The target is a type II toxin-antitoxin system RelE/ParE family toxin from Chloroflexota.

Target sequence: MTYSIKLSTSVTDSLKQLDKRLLQRVLKKIKWLSENFEKTKQVQLTGPYSGLYKYRIGNYRLIYSIDHTEKVIFVAYFAHRSDAYKKH

Starting binder sequence: EEEEEDDEEEDAQIFYKMSKEMVRRIIRILRRGFRKGMSIREIFKELRKLDPHEARMMLKILRQQKKSGMRFDPEYQDEALEILEELFEESQ

The two are predicted to dock like this:
């Protein structure tokens, strides 16, 4: 049974900033996650962040939540891993 | 001694950035609605109707911010949390 993907507005805006090759790669990985969700181990964020999960796409991180009733993966955040350390 | 400590630091930074962006989005949504003459409750009712997963994510983040004492912009955060909790608890 396949989970559907919904993207937050901020994620949609972030994806628009990617070049086309990177965008295609990211969308392919997101589609793979959706199609293989039930056989994929979901990785929760370490710490007290209940219900938030992390998915690696190369050097990018995709943060999502799960609605098991509606079978929806809601993608709430997408960023390059170095953005957490690079402020200047 | 494991890489878990590095993941914990990365994940804390991710949540910090995510929370900061979400609060700024909440403020932008409120300001747009206020310019239309909407109350804060009317604004969140519309958001829940049009984008329920985003509204539920806002609720999740605001709850976690309250638990951790993290505050990026105090002006509307407590009221937004109260309203979102009411909207999702009443709509069971």
């Amino acid at each position: 049974m396949t989970y559907s993907i919904k993207l937050s507005t901020s994620v949609t805006d972030s994806l628009k900033q990617l070049d086309k090759r990177l965008l295609q790669r990211v969308l392919k990985k997101i589609k793979w996650l959706s199609e293989n969700f039930e056989k994929t181990k979901q990785v929760q964020l370490t710490g007290p962040y209940s219900g938030l999960y992390k998915y690696r796409i190369g050097n990018y991180r995709l943060i999502y939540s799960i609605d098991h009733t509606e079978k929806v993966i809601f993608v709430a955040y997408f960023a390059h891993r170095s953005d957490a350390y690079k402020k200047h | 001694e494991e890489e878990e400590e590095d993941d914990e630091e990365e994940d804390a930074q991710i949540f910090y950035k995510m929370s900061k962006e979400m609060v700024r989005r909440i403020i932008r949504i409120l300001r747009r609605g206020f310019r239309k003459g909407m109350s804060i409750r009317e604004i969140f009712k519309e958001l829940r109707k049009l984008d329920p997963h985003e509204a539920r994510m806002m609720l999740k983040i605001l709850r976690q911010q309250k638990k951790s004492g993290m505050r990026f912009d105090p002006e509307y955060q407590d009221e937004a949390l109260e309203i979102l909790e009411e909207l999702f608890e009443e709509s069971q």

All structures and outcomes here come from computed predictions, not from measurements of affinity.

## Variant 1

What do Glu10Gln, Asp11Thr and Phe15Trp do to the binder's first helix? Glu10 forms salt bridges with the target's Lys54, Arg61 and Arg81. Asp11 pairs with target Lys54 and hydrogen-bonds to Thr46, while Phe15 rests on target Tyr49 and Leu52.

Result: The variant ranks far worse and, like any that ranks lower, is set aside. Trp15 keeps its partners, but Gln10 turns to target Tyr85 and Thr11 only leans on Leu45 and Tyr49. Removing two acids beside a basic patch may be the cost.

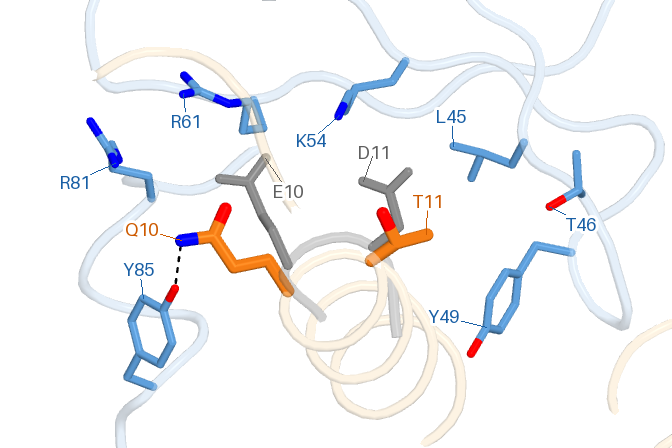
Asp11Thr and Glu10Gln near target Thr46, Lys54 and Arg61, with old side chains gray, new ones orange and target residues blue. Throughout, dashed lines are the polar contacts of just the one model drawn; the text counts only contacts that most of the models share.

## Variant 2

How do Ile14Leu and Met18Ile fare? Both first-helix residues contact the target's Ile63 and Tyr77, with Ile14 also touching Arg61 and Met18 reaching Leu52.

Result: The modelled interaction gets weaker. Leu14 trades target Ile63 for Ala84, and Ile18 loses Leu52. Both remain hydrophobic, so shape probably matters here.

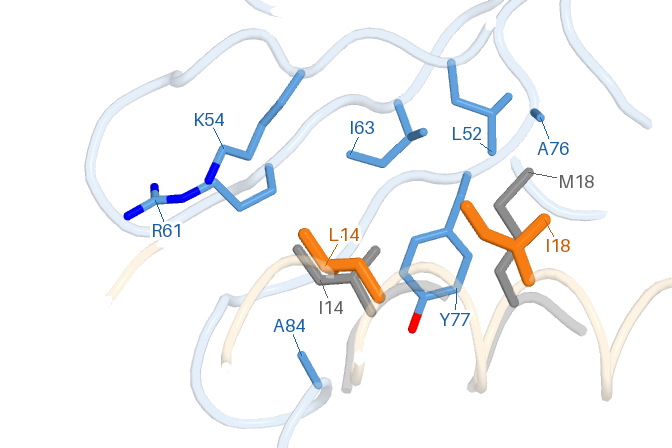
Ile14Leu and Met18Ile beside target Leu52, Ile63 and Tyr77.

## Variant 3

What follows from Lys17Asn, Gln64Val and Ser68Gln? Lys17 only grazes the target's Tyr77, Asp83 and Ala84. In the binder's third helix, Gln64 touches target Tyr49 and hydrogen-bonds to the Pro48 backbone, while Ser68 has no lasting partner.

Result: This ranks better and becomes the best design so far, carrying all three substitutions forward. Asn17 hydrogen-bonds to the backbone of target Asp83, Val64 lies against Tyr49, and Gln68 meets Pro48. Putting two idle positions to use may explain the gain.

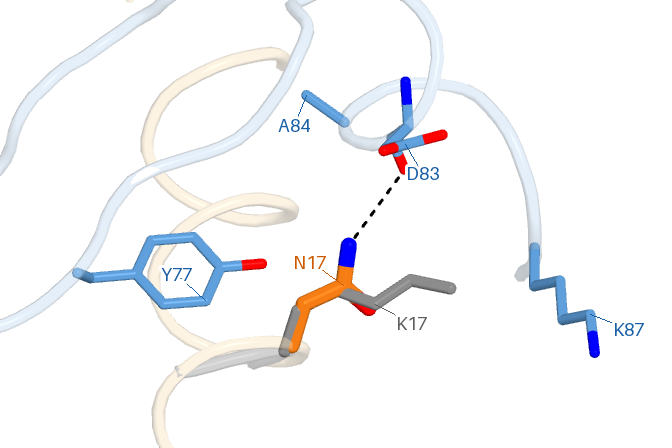
Lys17Asn near target Tyr77, Asp83 and Ala84.

## Variant 4

What about Gln13Met, Arg25Lys and His53Lys? Gln13 touches the target's Ala84, and Arg25 its Thr9. His53, in the third helix, lies on target Lys6, Asp67, Val72 and Phe74 and hydrogen-bonds to Glu70.

Result: The set is expected to reduce affinity sharply. Met13 adds target Tyr85, but Lys25 loses its hold. Lys53 forms salt bridges with target Asp67 and Glu70 while leaving Lys6 and Phe74, which suggests that charge pairs may not replace a ring here.

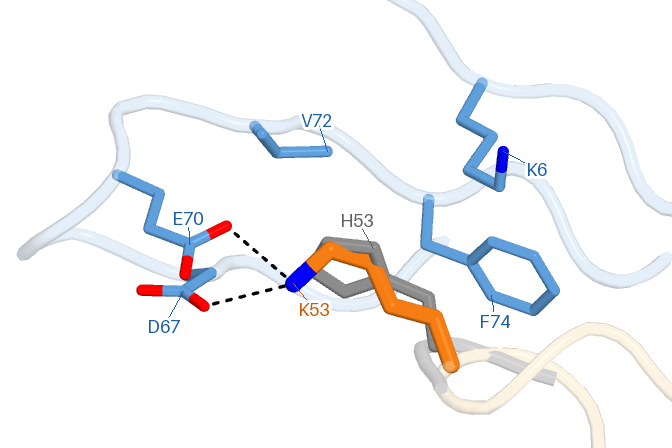
His53Lys among target Lys6, Asp67, Glu70, Val72 and Phe74.

## Variant 5

How does the binder respond to Asn17Tyr and Met57Ile? Asn17 bonds to the backbone of the target's Asp83, and Met57, in the third helix, covers target Leu52, Phe74 and Ala76.

Result: The pair is computed to be unfavorable. Tyr17 moves its hydrogen bonding to the backbone of target Lys86 and Lys87, and Ile57 exchanges Ala76 for Ser65. Either the bulkier ring or the branched isoleucine could fit less well.

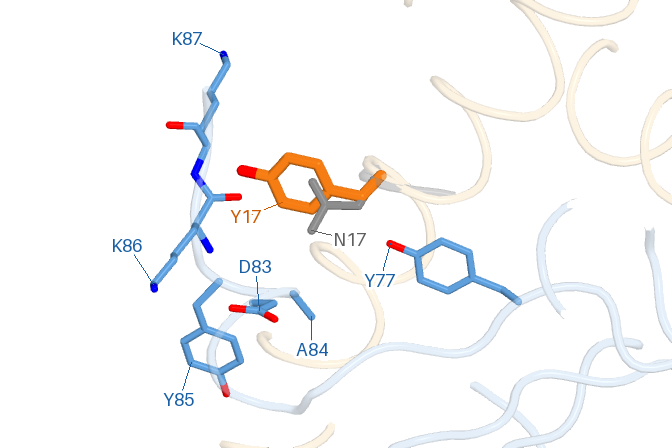
Asn17Tyr alongside target Asp83, Lys86 and Lys87.

## Variant 6

What happens with Glu10Ile and Met57Phe? Glu10 pairs with the target's Lys54 and Arg61 and touches Tyr85, while Met57 sits on target Leu52, Phe74 and Ala76.

Result: The variant ranks worse. Phe57 keeps the same neighbors and Ile10 touches target Arg81 and Ala84, but the binder shifts and its Asp11 loses the bond to the target's Thr46 backbone. Lost charge or added bulk could drive that movement.

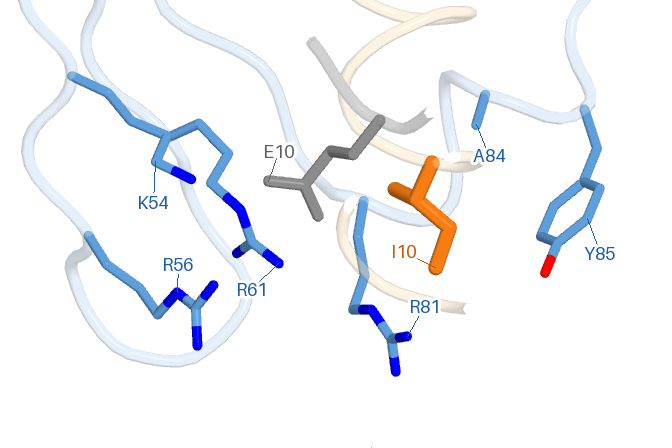
Glu10Ile near target Lys54, Arg61, Arg81 and Ala84.

## Variant 7

Where do Asp6Thr, Asn17Trp and Met18His lead? Asp6, in a binder loop, brushes the target's Tyr85. Asn17 bonds to the target's Asp83 backbone, and Met18 nestles against target Leu52, Ile63, Ala76 and Tyr77.

Result: They are predicted to diminish binding greatly. Thr6 has no stable contact, and Trp17 only rests on target Lys86. His18 bonds to target Asp83 but leaves Leu52, Ile63 and Ala76, as though its polar ring were ill suited to that hydrophobic surface.

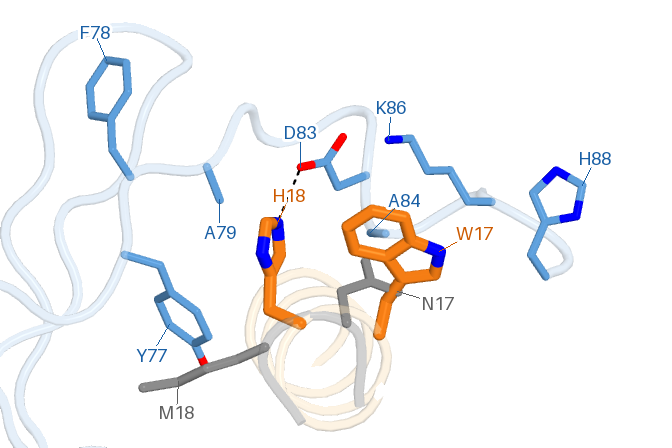
Met18His and Asn17Trp near target Tyr77, Asp83 and Lys86.

## Variant 8

What is the effect of Ala12Gly and Phe15Leu? Ala12 hardly reaches the target's Tyr49, whereas Phe15 contacts both Tyr49 and Leu52.

Result: The modelled interaction becomes much weaker. Gly12 has no steady partner, and Leu15 swaps target Leu52 for Leu45. Glycine may loosen the helix, and leucine may be unable to span the same surface as the ring.

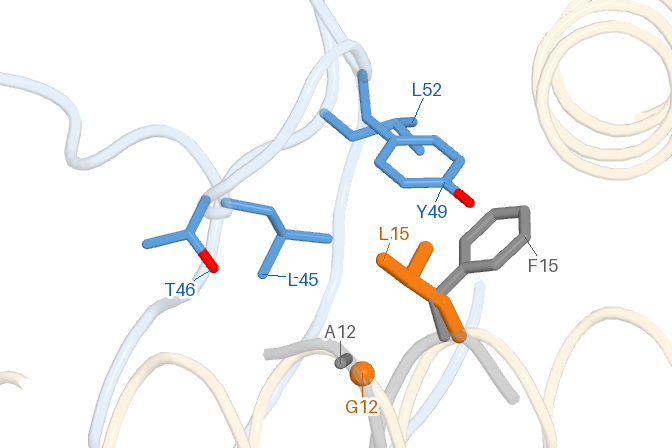
Phe15Leu and Ala12Gly beside target Leu45, Tyr49 and Leu52.

## Variant 9

How do Asp6Glu, Asp11Glu and Glu54Ile compare? Asp6 skims the target's Tyr85, and Asp11 engages target Leu45, Thr46 and Lys54. The binder's Glu54, in the third helix, touches target Phe74.

Result: Together they are computed to be unfavorable. Glu6 has no regular contact, while Glu11 and Ile54 keep their predecessors' partners. The contacts offer no clear explanation.

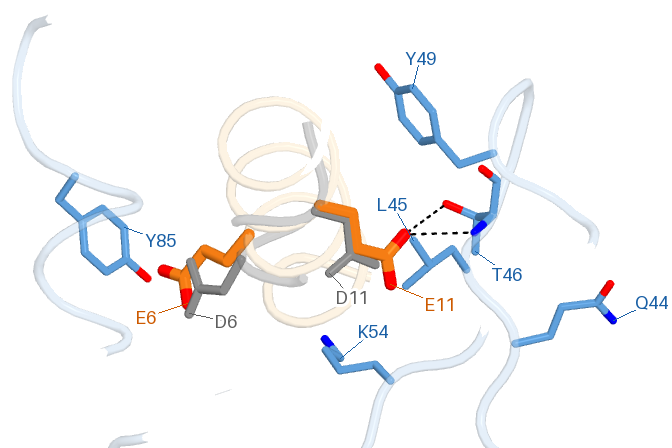
Asp11Glu and Asp6Glu with target Leu45, Thr46, Lys54 and Tyr85.

## Variant 10

What comes of Phe15Ile and Gln68Asn? Phe15 lies on the target's Tyr49 and Leu52, and Gln68 on its Pro48.

Result: This is expected to reduce affinity. Like leucine before it, Ile15 contacts target Leu45 and Tyr49 but misses Leu52, and Asn68 scarcely meets Pro48. Shorter reach at either position is a plausible cause.

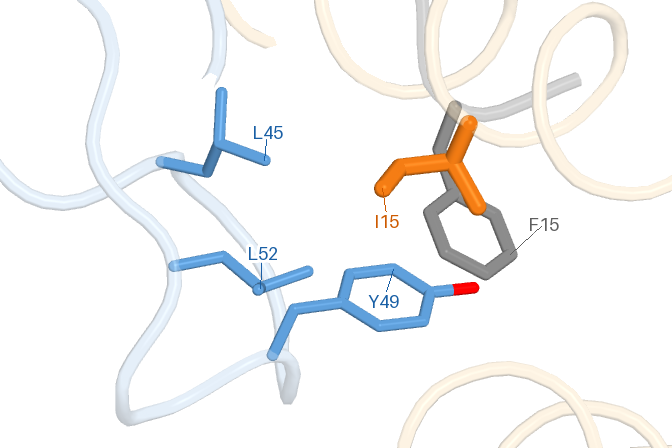
Phe15Ile near target Leu45, Tyr49 and Leu52.

## Variant 11

What changes with Asp7Asn and Met18Gly? Asp7, in the loop before the first helix, forms salt bridges with the target's Lys54 and Arg56. Met18 contacts target Leu52, Ile63, Ala76 and Tyr77.

Result: The design ranks worse. Asn7 loses the salt bridges, and Gly18 only grazes target Tyr77. The binder also moves, separating its Glu10 from target Lys54 and Arg61. Emptying a hydrophobic site and removing a charge could both contribute.

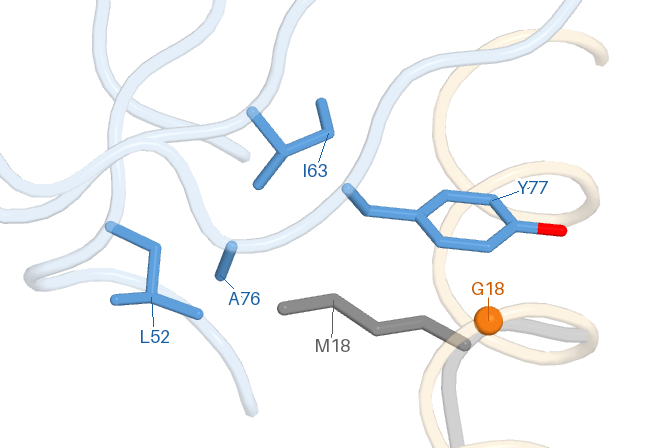
Met18Gly facing target Leu52, Ile63, Ala76 and Tyr77.

## Variant 12

How do Glu8Ala and Glu10Ala play out? Glu8 makes only faint contact with the target's Thr46, while Glu10 pairs with target Lys54 and Arg61.

Result: The pair is predicted to diminish binding. Ala8 stays marginal, and Ala10 retains only target Tyr85. The binder's Glu5 and Asp6 pick up target Arg81 and Lys54, though its Asp7 leaves Lys54. This reshuffling may not make up for two lost acids.

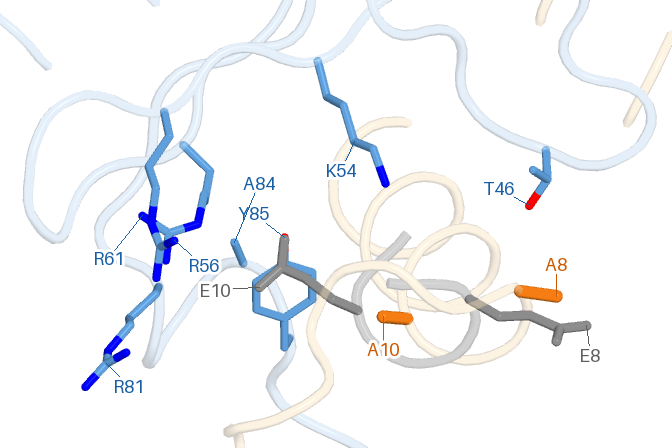
Glu10Ala and Glu8Ala with target Thr46, Lys54, Arg61 and Tyr85.

## Variant 13

What do Glu10Gln and Phe15Tyr bring? Glu10 has its salt bridges to the target's Lys54 and Arg61, and Phe15 meets target Tyr49 and Leu52.

Result: The modelled interaction weakens. Tyr15 adds target Leu45 and Pro48, but Gln10 makes only glancing contacts, and the binder's Asn17 loses its backbone bond to target Asp83. The wider ring contact apparently does not offset those losses.

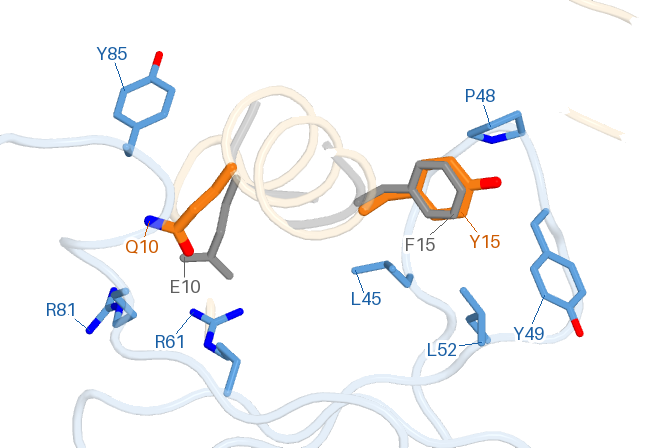
Glu10Gln and Phe15Tyr with target Pro48, Tyr49, Leu52 and Arg61.

## Variant 14

What happens under Asp7His and Glu10Tyr? Both acids pair with the target's Lys54, with Asp7 also reaching Arg56 and Glu10 reaching Arg61.

Result: The variant ranks far worse. His7 just brushes target Thr46, and Tyr10 settles on Ala84 and Tyr85. Neither makes a salt bridge, which probably leaves the basic patch short of partners.

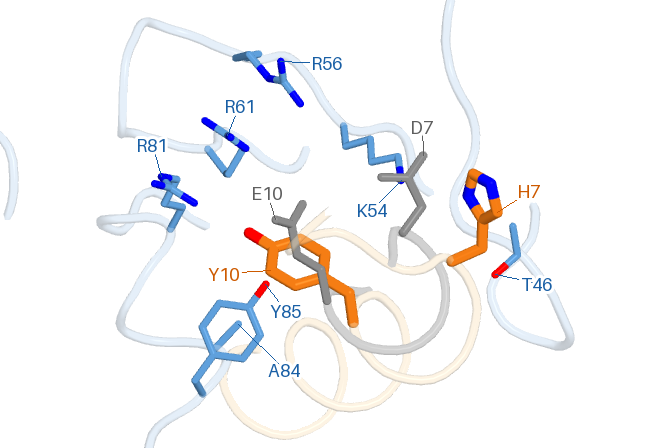
Glu10Tyr and Asp7His near target Lys54, Arg56, Arg61 and Tyr85.

## Variant 15

How do Glu10Gly, Glu21Ser and Arg25Glu fare along the first helix? Glu10 pairs with the target's Lys54 and Arg61, Glu21 touches its Tyr77, and Arg25 its Thr9.

Result: The combination is computed to be unfavorable. Gly10 loses the salt bridges, although the binder's Glu5 finds target Arg81. Ser21 keeps target Tyr77, and Glu25 nearly leaves Thr9. The loss cannot be assigned to any one substitution.

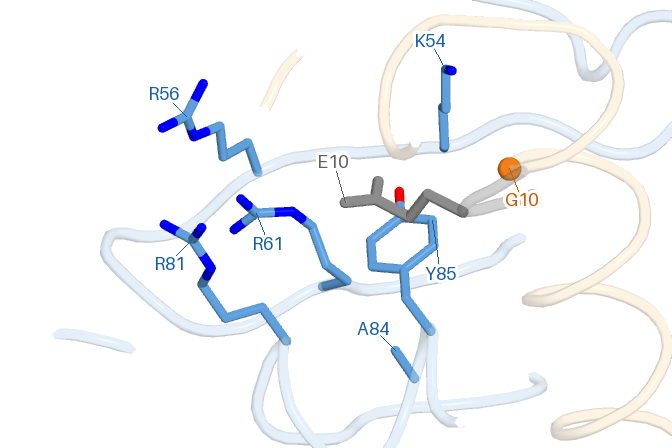
Glu10Gly beside target Lys54, Arg61, Arg81 and Tyr85.

## Variant 16

What about Glu10Gly with His53Tyr? Glu10 engages the target's Lys54, Arg61 and Tyr85. His53 lies across target Lys6, Asp67, Val72 and Phe74, with a hydrogen bond to Glu70.

Result: The pair is expected to enhance affinity, and both substitutions enter the best design so far. Tyr53 covers the same strand residues and hydrogen-bonds to target Asp67. Gly10 contributes little directly, but the binder's Glu5 and Asp6 pair with target Arg81 and Lys54, so Glu10 seems dispensable in this setting. Glu10Gly also appeared in the lower-ranked variant 15, making the larger ring the likelier source of the gain, though it is never tested alone.

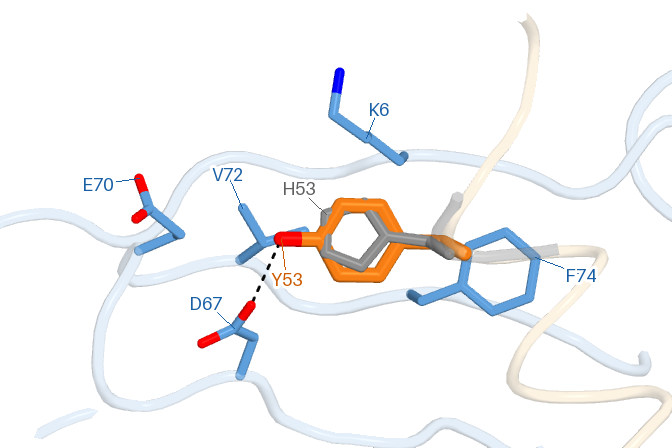
His53Tyr against target Lys6, Asp67, Val72 and Phe74.

## Variant 17

What follows from Gln13Ile, Met18Ile and Arg25Glu? Gln13 now runs along the target's Tyr85, Lys86 and Lys87, bonding to the Lys86 backbone. Met18 touches target Leu52, Ile63 and Tyr77, and Arg25 hydrogen-bonds to target Thr9.

Result: The modelled interaction gets far weaker. Glu25 keeps its bond, but Ile13 cannot replace glutamine's, and Ile18 again misses target Leu52. The binder's Glu5 also loses target Arg61 and Arg81. These losses probably add up.

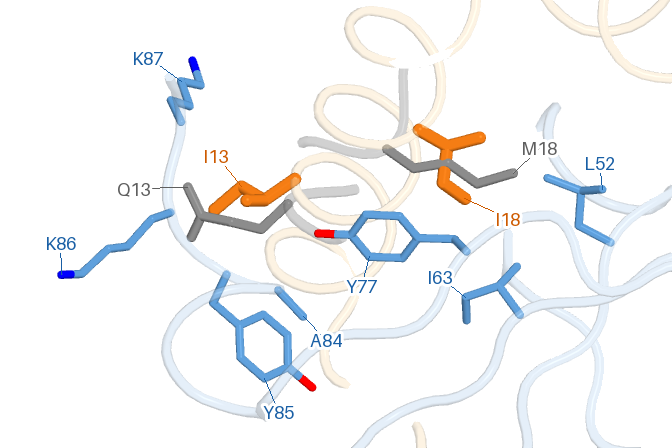
Gln13Ile and Met18Ile with target Leu52, Ile63, Tyr77 and Lys86.

## What does this target want from a binder?

The best design overall is variant 16, which ranks better than the start and has a confidently predicted interface. It carries Glu10Gly, Lys17Asn, His53Tyr, Gln64Val and Ser68Gln.

Final binder sequence: EEEEEDDEEGDAQIFYNMSKEMVRRIIRILRRGFRKGMSIREIFKELRKLDPYEARMMLKILRVQKKQGMRFDPEYQDEALEILEELFEESQ

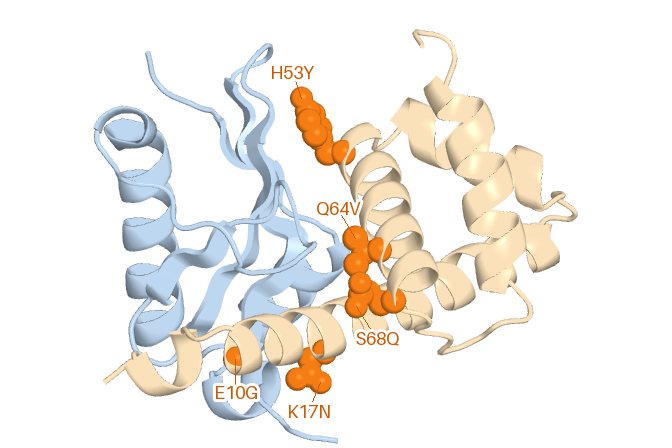
The final complex, with the target pale blue, the binder pale orange and side chains that differ from the start as orange spheres.

Because substitutions come in groups, each preference is an inference. The predictions favor a hydrophobic center of binder Ile14, Phe15, Met18 and Met57 over the target's Tyr49, Leu52, Ile63, Phe74 and Tyr77. At binder position 53 they favor a ring, with tyrosine both covering target Val72 and Phe74 and bonding to Asp67.

Around that center, they favor acids facing the target's Lys54, Arg56, Arg61 and Arg81. Binder Asp11 pairs with Lys54 and holds Thr46, while Glu2, Glu5 and Asp6 supply further salt bridges. The binder's Gln13 and Asn17 offer amides to the backbone of the target's C-terminal stretch, and its Val64 and Gln68 cover target Tyr49 and Pro48.

The predictions argue against smaller aliphatic residues at binder position 15, branched, polar or absent side chains at 18, bulky rings at 17, and removing several acids beside the basic patch. Added contacts alone are no guarantee, as several variants gain partners and still rank worse.